# Mutating a nanobody against a Sphaerochaeta associata protein

The target is an RNA polymerase alpha subunit C-terminal domain-containing protein from Sphaerochaeta associata, and the sequence here may be just one domain of it. Its site is mostly helical, with exposed hydrophobic side chains beside a polar helix end. The binder is a 123-residue nanobody.

Target sequence: MKNSKMEQTCERGHTYEKSTDCPVCPICERMKTEGPFRAILSSPASNALESAGINNLQELANHTESEILKLHGMGPASIPKLRIALSNAGLRFRNS

Starting nanobody: QVKLEESGGGSVQAGGSLRLSCAASGHISSLRVMGWFRQVPGKEREGVARIMAIFDLAWYADSVRDRFTISQDNAKNTVYLQMNSLKLEDTAIYYCTLLNILTPPGDESYHVWGQGTQVTVSS

A model of the two together, with the target as the first chain:
Amino acid sequence: MKNSKMEQTCERGHTYEKSTDCPVCPICERMKTEGPFRAILSSPASNALESAGINNLQELANHTESEILKLHGMGPASIPKLRIALSNAGLRFRNS
Amino acid sequence: QVKLEESGGGSVQAGGSLRLSCAASGHISSLRVMGWFRQVPGKEREGVARIMAIFDLAWYADSVRDRFTISQDNAKNTVYLQMNSLKLEDTAIYYCTLLNILTPPGDESYHVWGQGTQVTVSS
């Protein structure tokens, strides 16, 4: 029986499946050159947060949904994703 | 599909410590959130702690904050719950859980659940 995929764990504990002998963890690769929001948002939305100096969920929680939605490149589809991610951290957007 | 293997439960006197482990195997997303709920028989499950893998960020229930620490192991797809200064009210069945960070943490239908491990704290 051929196993065409290999489960890999990187040095930072990220687990992913590889279908080839790629030598890099895709999660760590994104984090080195991109912030963690790029794993859950589009590039324009991730750029919007980073340009506003928002690089983690704690900083995101200091803003209202309206403020975030006004950032250039931020689309309304990103807000539900961010709301859910914040709730997993026990956080929420600031009240307006 | 994901499987969770739990270990580390048992009995301890109040003021003591235990360390729970939960190892995940199968198709494990980088967007995983792993942690524990607990349940006293006859009561609803309550969240205890969870860690969001990609943000390396933990959440704790107020009742365990400063006594429990959740951590993740870079090599093993494993999370640990270090439970210090245990109290009688910490007695419960502890269930390891896993969900996706884009899934509401309060909706139990989205969680993968471990089998549970008994923690008993005695005076």

Numbering is sequential along each chain and follows no antibody scheme. Every structure and outcome here is a computed prediction, not a laboratory measurement.

At the start, the binder's CDR1 and CDR2 cover target residues Pro36, Phe37, Ala39, Ile40 and Leu57. CDR2 also joins CDR3 along the target helix running through Lys81, Ala85, Ser87, Asn88 and Ala89. Each mutant is made from, and compared with, the best design so far, called the reference.

## Trp59Leu

What happens when leucine replaces the CDR2 tryptophan at 59? The mutant scores below the reference. Tryptophan lies against target Ala89 and Gly90, while leucine reaches only Ala89. The pose shifts, and binder Arg50 loses its hydrogen bond to the backbone of target Ser87. The broad ring may help seat the nanobody on this helix end.

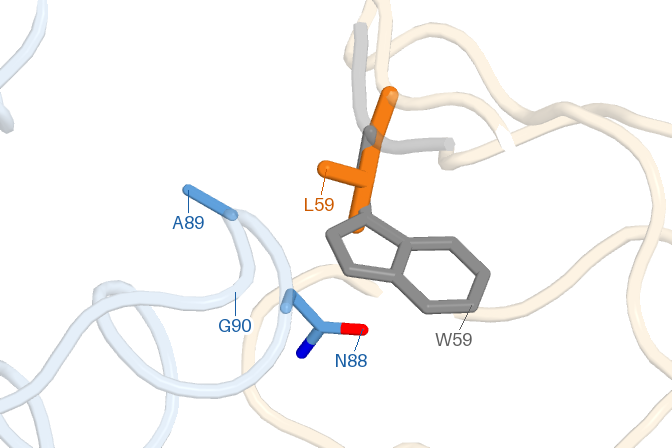
Trp59Leu beside target Asn88, Ala89 and Gly90, with the old side chain gray, the new one orange and target residues blue. Here and below, any dashes link polar atoms that lie close in one sampled model; the text counts only contacts that most of the models share.

## Ile101Val and Leu102Trp

How does CDR3 respond to a smaller residue at 101 and a larger one at 102? The pair is predicted to be strongly deleterious, and the model cannot place the nanobody reliably. In the reference, Ile101 touches target Ala85 and Asn88 and hydrogen-bonds to Asn88 through its backbone, while Leu102 meets Ile40 and Lys81. Valine could leave a gap or tryptophan could crowd the site, but the two are not tested separately.

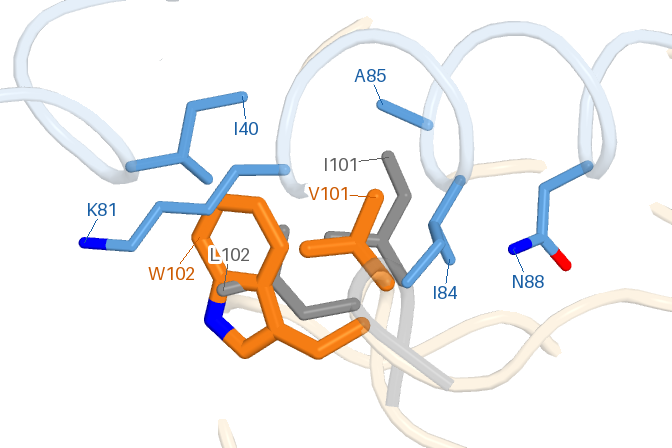
Ile101Val and Leu102Trp laid onto the earlier pose, near target Ile40, Lys81, Ala85 and Asn88.

## Arg50Trp and Phe55Tyr

What about tryptophan at 50 and tyrosine at 55, both in CDR2? This mutant underperforms badly in silico, with no dependable binding mode. Arg50 normally hydrogen-bonds to the backbone of target Ser87 and Asn88, and Phe55 rests on Pro36, Phe37, Ile40 and Leu57. One mutation removes a charged donor and the other brings a hydroxyl to a greasy patch, so either could be responsible.

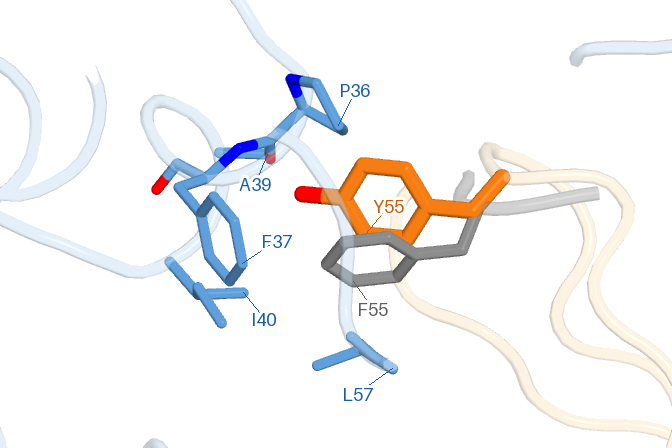
Phe55Tyr laid onto the earlier pose, near target Pro36, Phe37, Ile40 and Leu57.

## Asn100Thr

Where does swapping one small polar CDR3 residue for another lead? Asn100Thr scores far below the reference. Both side chains only graze target Asn88, yet the pose moves, binder Ile101 stops packing against Asn88, and binder Met52 picks up target Leu57. Direct contacts explain little here. Asparagine may support a loop shape that the β-branched threonine disfavors.

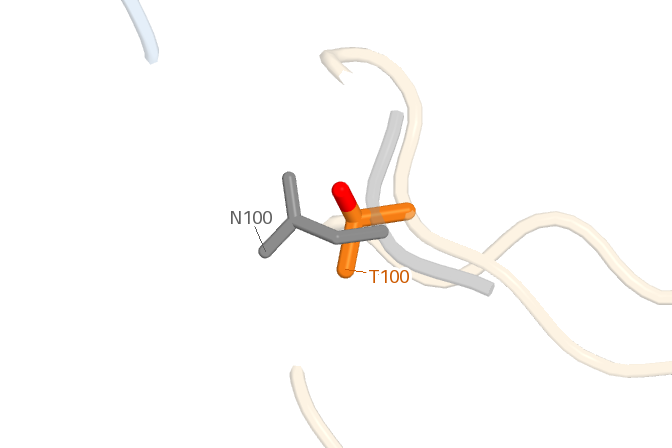
Asn100Thr, with no target residue close enough to be drawn.

## Gly26Thr

What does a threonine do in place of the CDR1 glycine at 26? It is predicted to be deleterious. Neither residue makes lasting contact with the target, but the pose changes and binder Ile101 again loses its packing on target Asn88. Glycine permits backbone angles that other residues resist, so the effect may travel through the shape of CDR1.

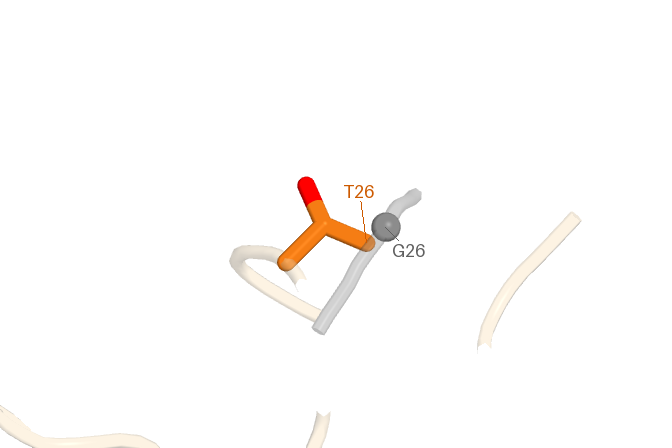
Gly26Thr with the old binder laid onto the new pose, and no target residue near enough to show.

## Val33Ser and Pro105His

And if serine enters CDR1 at 33 while histidine enters CDR3 at 105? The mutant underperforms heavily in silico, leaving its placement uncertain. Val33 only brushes target Asn88, whereas Pro105 sits against Ser87 and Asn88. Losing proline's rigid ring could loosen CDR3, though the loss of the hydrophobic valine may matter too.

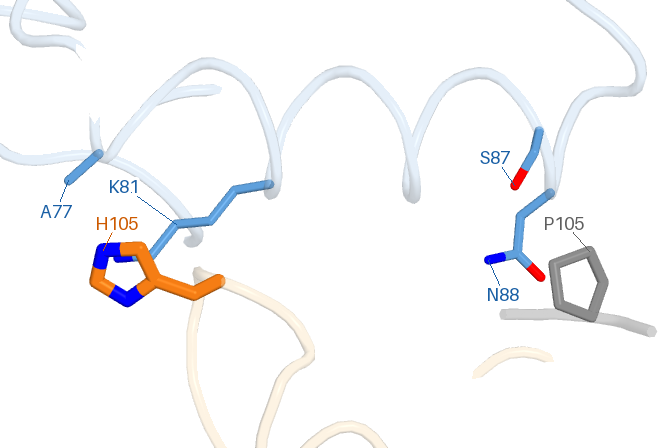
Pro105His laid onto the earlier pose, near target Lys81, Ser87 and Asn88.

## Arg50Tyr

How does tyrosine alone fare at CDR2 position 50? It scores far below arginine. Tyrosine still packs against target Asn88 and hydrogen-bonds to its backbone, but the bond to Ser87 is gone. In the shifted pose, binder Ile101 and Pro105 both lose their packing on Asn88, while binder Met52 gains target Leu57. Helix ends like this one expose backbone carbonyls, which arginine's positive, multi-donor tip probably serves better than a hydroxyl does.

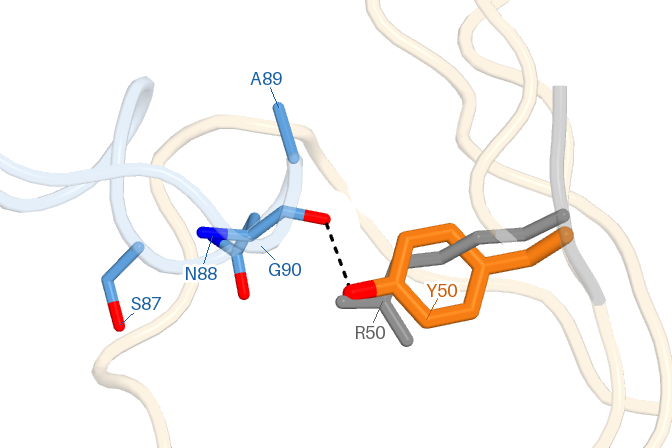
Arg50Tyr beside target Ser87, Asn88, Ala89 and Gly90.

## Met52Ile

What follows when the CDR2 methionine at 52 becomes isoleucine? The mutant outperforms the reference in silico and takes its place. Both residues pack against target Asn88 and Ala89. Elsewhere, binder Phe55 gains target Asn56, while binder Ile54 loses its packing on Ala39 and Ile101 its packing on Asn88, so that last contact is evidently dispensable. The contacts give no clear reason for the gain, but a compact, less flexible side chain may fit more snugly.

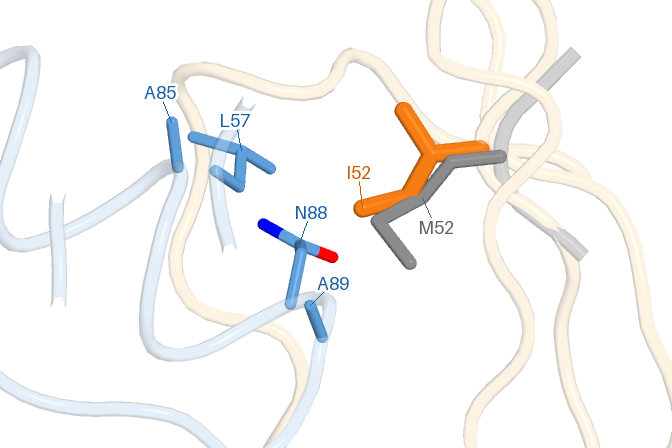
Met52Ile among target Leu57, Ala85, Asn88 and Ala89.

## Phe55Leu and Leu102Phe

What if CDR2 position 55 and CDR3 position 102 trade side chains? The exchange is predicted to be deleterious. Phe102 keeps leucine's contacts with target Ile40 and Lys81, but Leu55 retains only Pro36, giving up Phe37, Asn56 and Leu57. Binder Leu31 and binder Leu57 also lose packing, although Ile54 and Pro104 gain some. The thinner coverage at 55 is a plausible cause, but the pair cannot prove it.

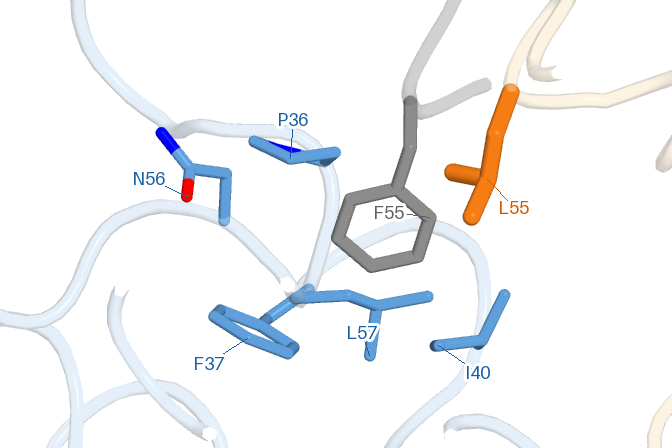
Phe55Leu near target Pro36, Phe37, Ile40, Asn56 and Leu57.

## Phe55Met

How does methionine compare with phenylalanine at 55? It underperforms by a wide margin in silico. It touches target Pro36 and Leu57 but misses Phe37 and Asn56. The pose shifts, parting the binder's Leu57 from the target's Leu57, while binder Pro104 reaches target Ile84. Hydrophobicity alone seems insufficient on a patch that may prefer a flat ring.

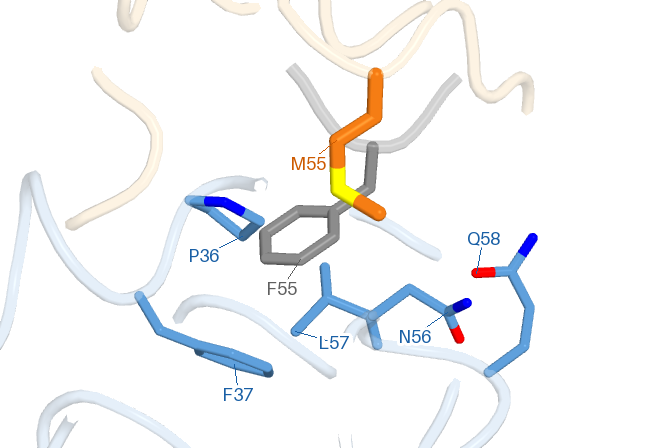
Phe55Met near target Pro36, Phe37, Asn56 and Leu57.

## Ile52Leu and Thr103Val

What comes of leucine at CDR2 position 52 together with valine at CDR3 position 103? The pair is predicted to be beneficial, and both mutations join the reference. Leu52 keeps the packing on target Asn88 and Ala89. Val103 keeps threonine's hydrogen bond to Asn88, which uses the binder's backbone and needs no hydroxyl. Binder Pro104 gains target Ile84 as Phe55 leaves Asn56. The fit may be subtly better, but neither mutation can be credited alone.

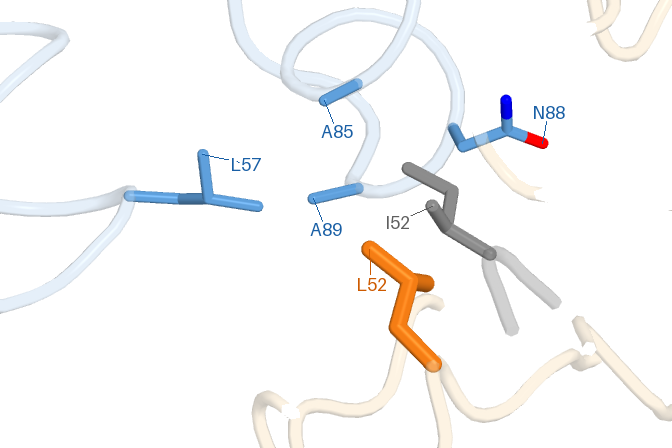
Ile52Leu among target Leu57, Ala85, Asn88 and Ala89.

## Leu52Tyr

What does an aromatic residue do at 52? Leu52Tyr scores far below the reference, and no trustworthy pose emerges. The space against target Asn88 and Ala89 accepts methionine, isoleucine and leucine, so a large ring with a polar tip is probably more than it can accommodate.

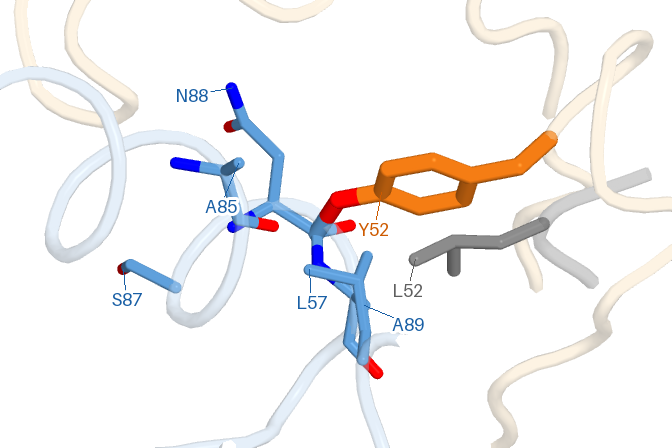
Leu52Tyr near target Leu57, Ala85, Asn88 and Ala89.

## Arg50Gly and Asn100Asp

How do glycine at CDR2 position 50 and aspartate at CDR3 position 100 work together? They are predicted to be highly deleterious, with the docking left unresolved. Glycine has no side chain to replace arginine's bonds to the backbone of target Ser87 and Asn88. Aspartate adds negative charge where asparagine lightly touches Asn88. Both positions are sensitive on their own, so the blame cannot be divided.

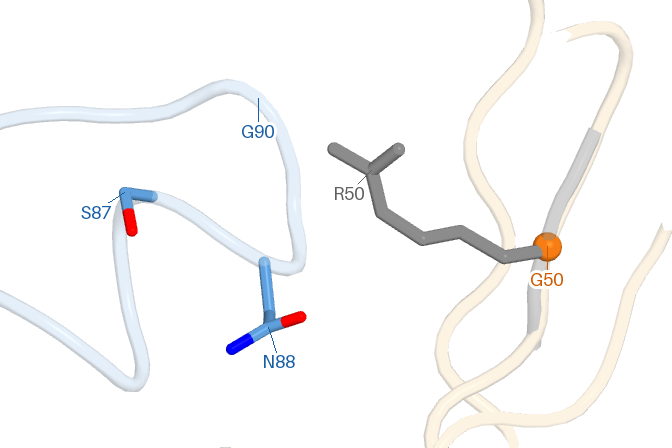
Arg50Gly laid onto the earlier pose, near target Ser87, Asn88 and Gly90.

## Leu99His

What happens when histidine replaces the CDR3 leucine at 99? The mutant scores above the reference and is carried forward. Leucine scarcely reaches target Asn88, whereas histidine hydrogen-bonds to it. Giving this polar residue a polar partner is the likely benefit. Binder Trp59 loses its contact with target Gly90 along the way, so that contact is not essential.

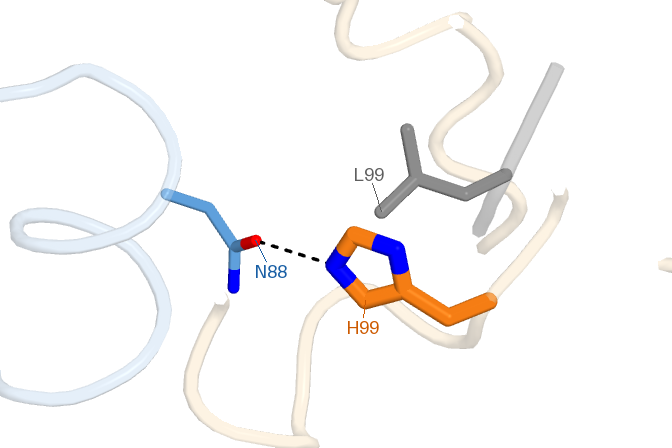
Leu99His beside target Asn88.

## Arg50Glu

What is the effect of reversing the charge at 50? Arg50Glu underperforms severely in silico, and the model settles on no convincing complex. Glutamate cannot donate the hydrogen bonds that arginine makes to the backbone of target Ser87 and Asn88. Its negative charge should also be unwelcome among the carbonyls at a helix end.

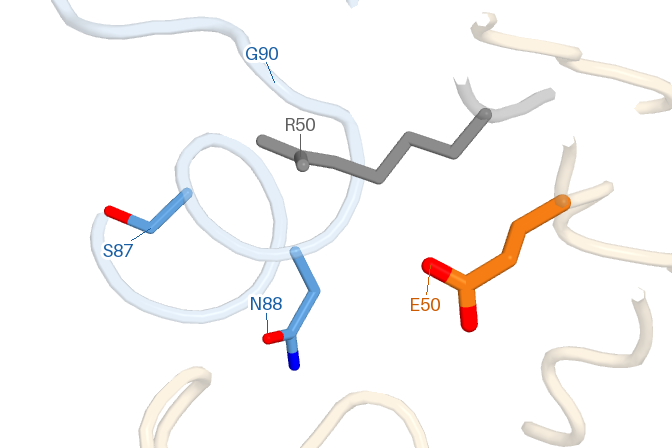
Arg50Glu near target Ser87, Asn88 and Gly90.

## Arg50Glu and Trp59Tyr

Does the picture change when that glutamate comes with tyrosine at 59? The double mutant also scores far below the reference. Tyr59 keeps tryptophan's contact with target Ala89, but Glu50 finds no stable partner, and binder Leu57 loses target Gln58 and Ala89. Since glutamate alone is so costly, this says little about tyrosine.

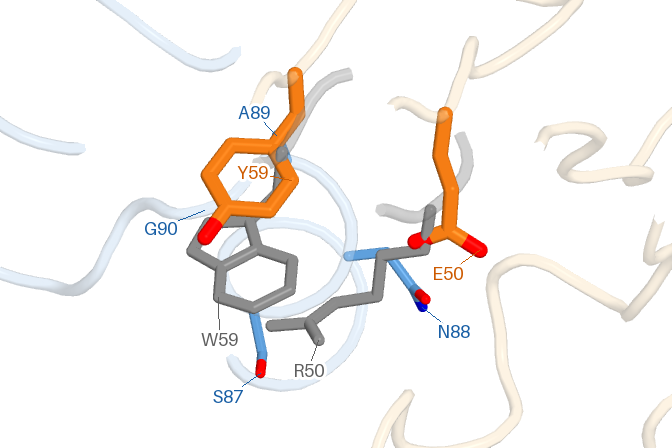
Trp59Tyr and Arg50Glu near target Ser87, Asn88, Ala89 and Gly90.

## Phe55Ser

How does a small polar residue perform at 55? Phe55Ser is predicted to be deleterious. Serine gives up the packing on target Pro36, Phe37, Ile40 and Leu57, only skimming Leu57 and Arg12, and binder Trp59 loses target Ala89. However, binder Asp56 forms a salt bridge with target Arg12, and binder Val33 packs against Asn88. These new contacts may explain why the drop is milder than with methionine, though the references differ.

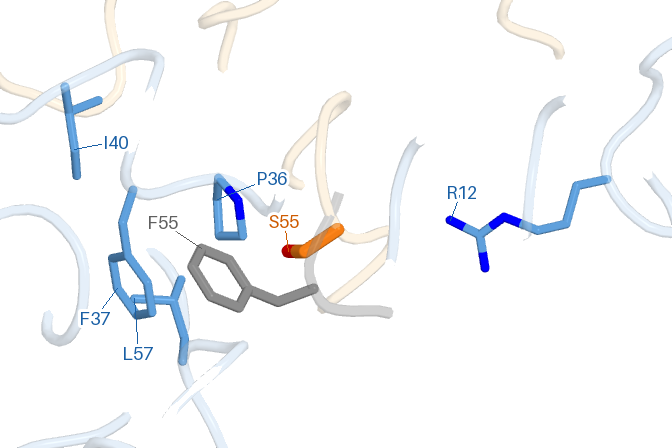
Phe55Ser near target Arg12, Pro36, Phe37, Ile40 and Leu57.

## Pro104Tyr

What does tyrosine bring in place of the CDR3 proline at 104? It is predicted to be neutral, and the reference keeps proline. Tyrosine preserves the contact with target Ile84 and adds Ser87. There appears to be room here, but the extra contact may be too exposed to help, or may be offset by lost rigidity.

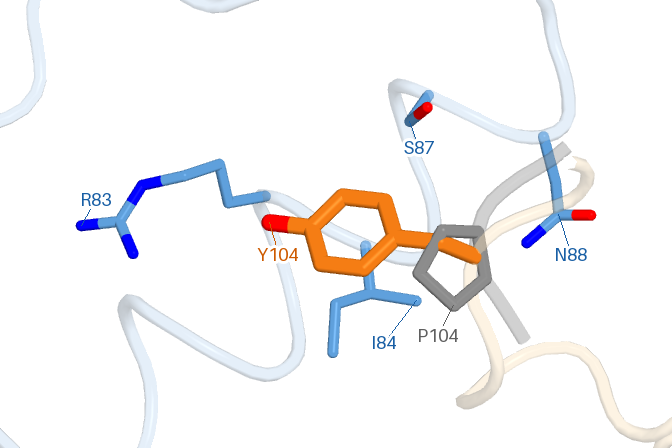
Pro104Tyr near target Arg83, Ile84, Ser87 and Asn88.

## Phe55Trp

What about a larger aromatic ring at 55? Tryptophan scores below phenylalanine. It still covers target Pro36, Phe37 and Leu57 but misses Ile40, while binder Trp59 regains target Gly90. Taken with the other mutants at 55, this suggests that the patch selects for shape as well as hydrophobicity.

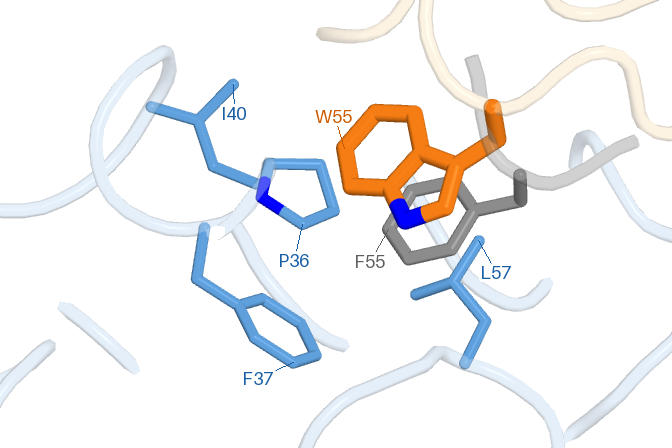
Phe55Trp near target Pro36, Phe37, Ile40 and Leu57.

## The resulting design

The best design overall carries Met52Leu, reached by way of isoleucine, along with Leu99His and Thr103Val. It scores far above the starting nanobody, and its interface is predicted with confidence.

Final nanobody: QVKLEESGGGSVQAGGSLRLSCAASGHISSLRVMGWFRQVPGKEREGVARILAIFDLAWYADSVRDRFTISQDNAKNTVYLQMNSLKLEDTAIYYCTLHNILVPPGDESYHVWGQGTQVTVSS

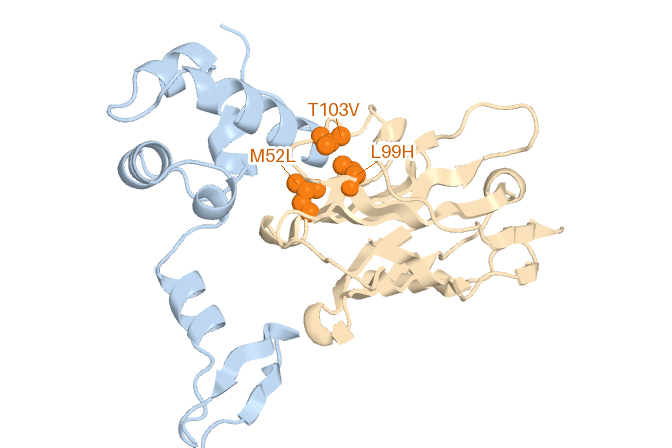
The whole final complex, with the target pale blue, the binder pale orange and the side chains that differ from the start as orange spheres.

## What this target wants from a binder

The predictions favor a binder that surrounds target Asn88 with hydrogen bonds. Binder Arg50 engages the backbone there and at Ser87, His99 adds a polar partner, and the backbones of Ile101 and Val103 complete the set. Beside them, position 52 suits a compact aliphatic residue against target Asn88 and Ala89.

On the hydrophobic patch of target Pro36, Phe37, Ile40 and Leu57, the predictions favor phenylalanine at binder position 55 over every alternative tried. Binder Leu31, Ile54, Leu57, Trp59, Leu102 and Pro105 supply the surrounding nonpolar packing, and position 104 accepts either proline or tyrosine.

The changes to avoid, by these predictions, are replacing binder Arg50 or Phe55, putting tyrosine at 52, and shrinking Trp59 to leucine. Binder Gly26 and Asn100 are also best kept, since threonine at either shifts the modelled pose even though they make little or no contact with the target.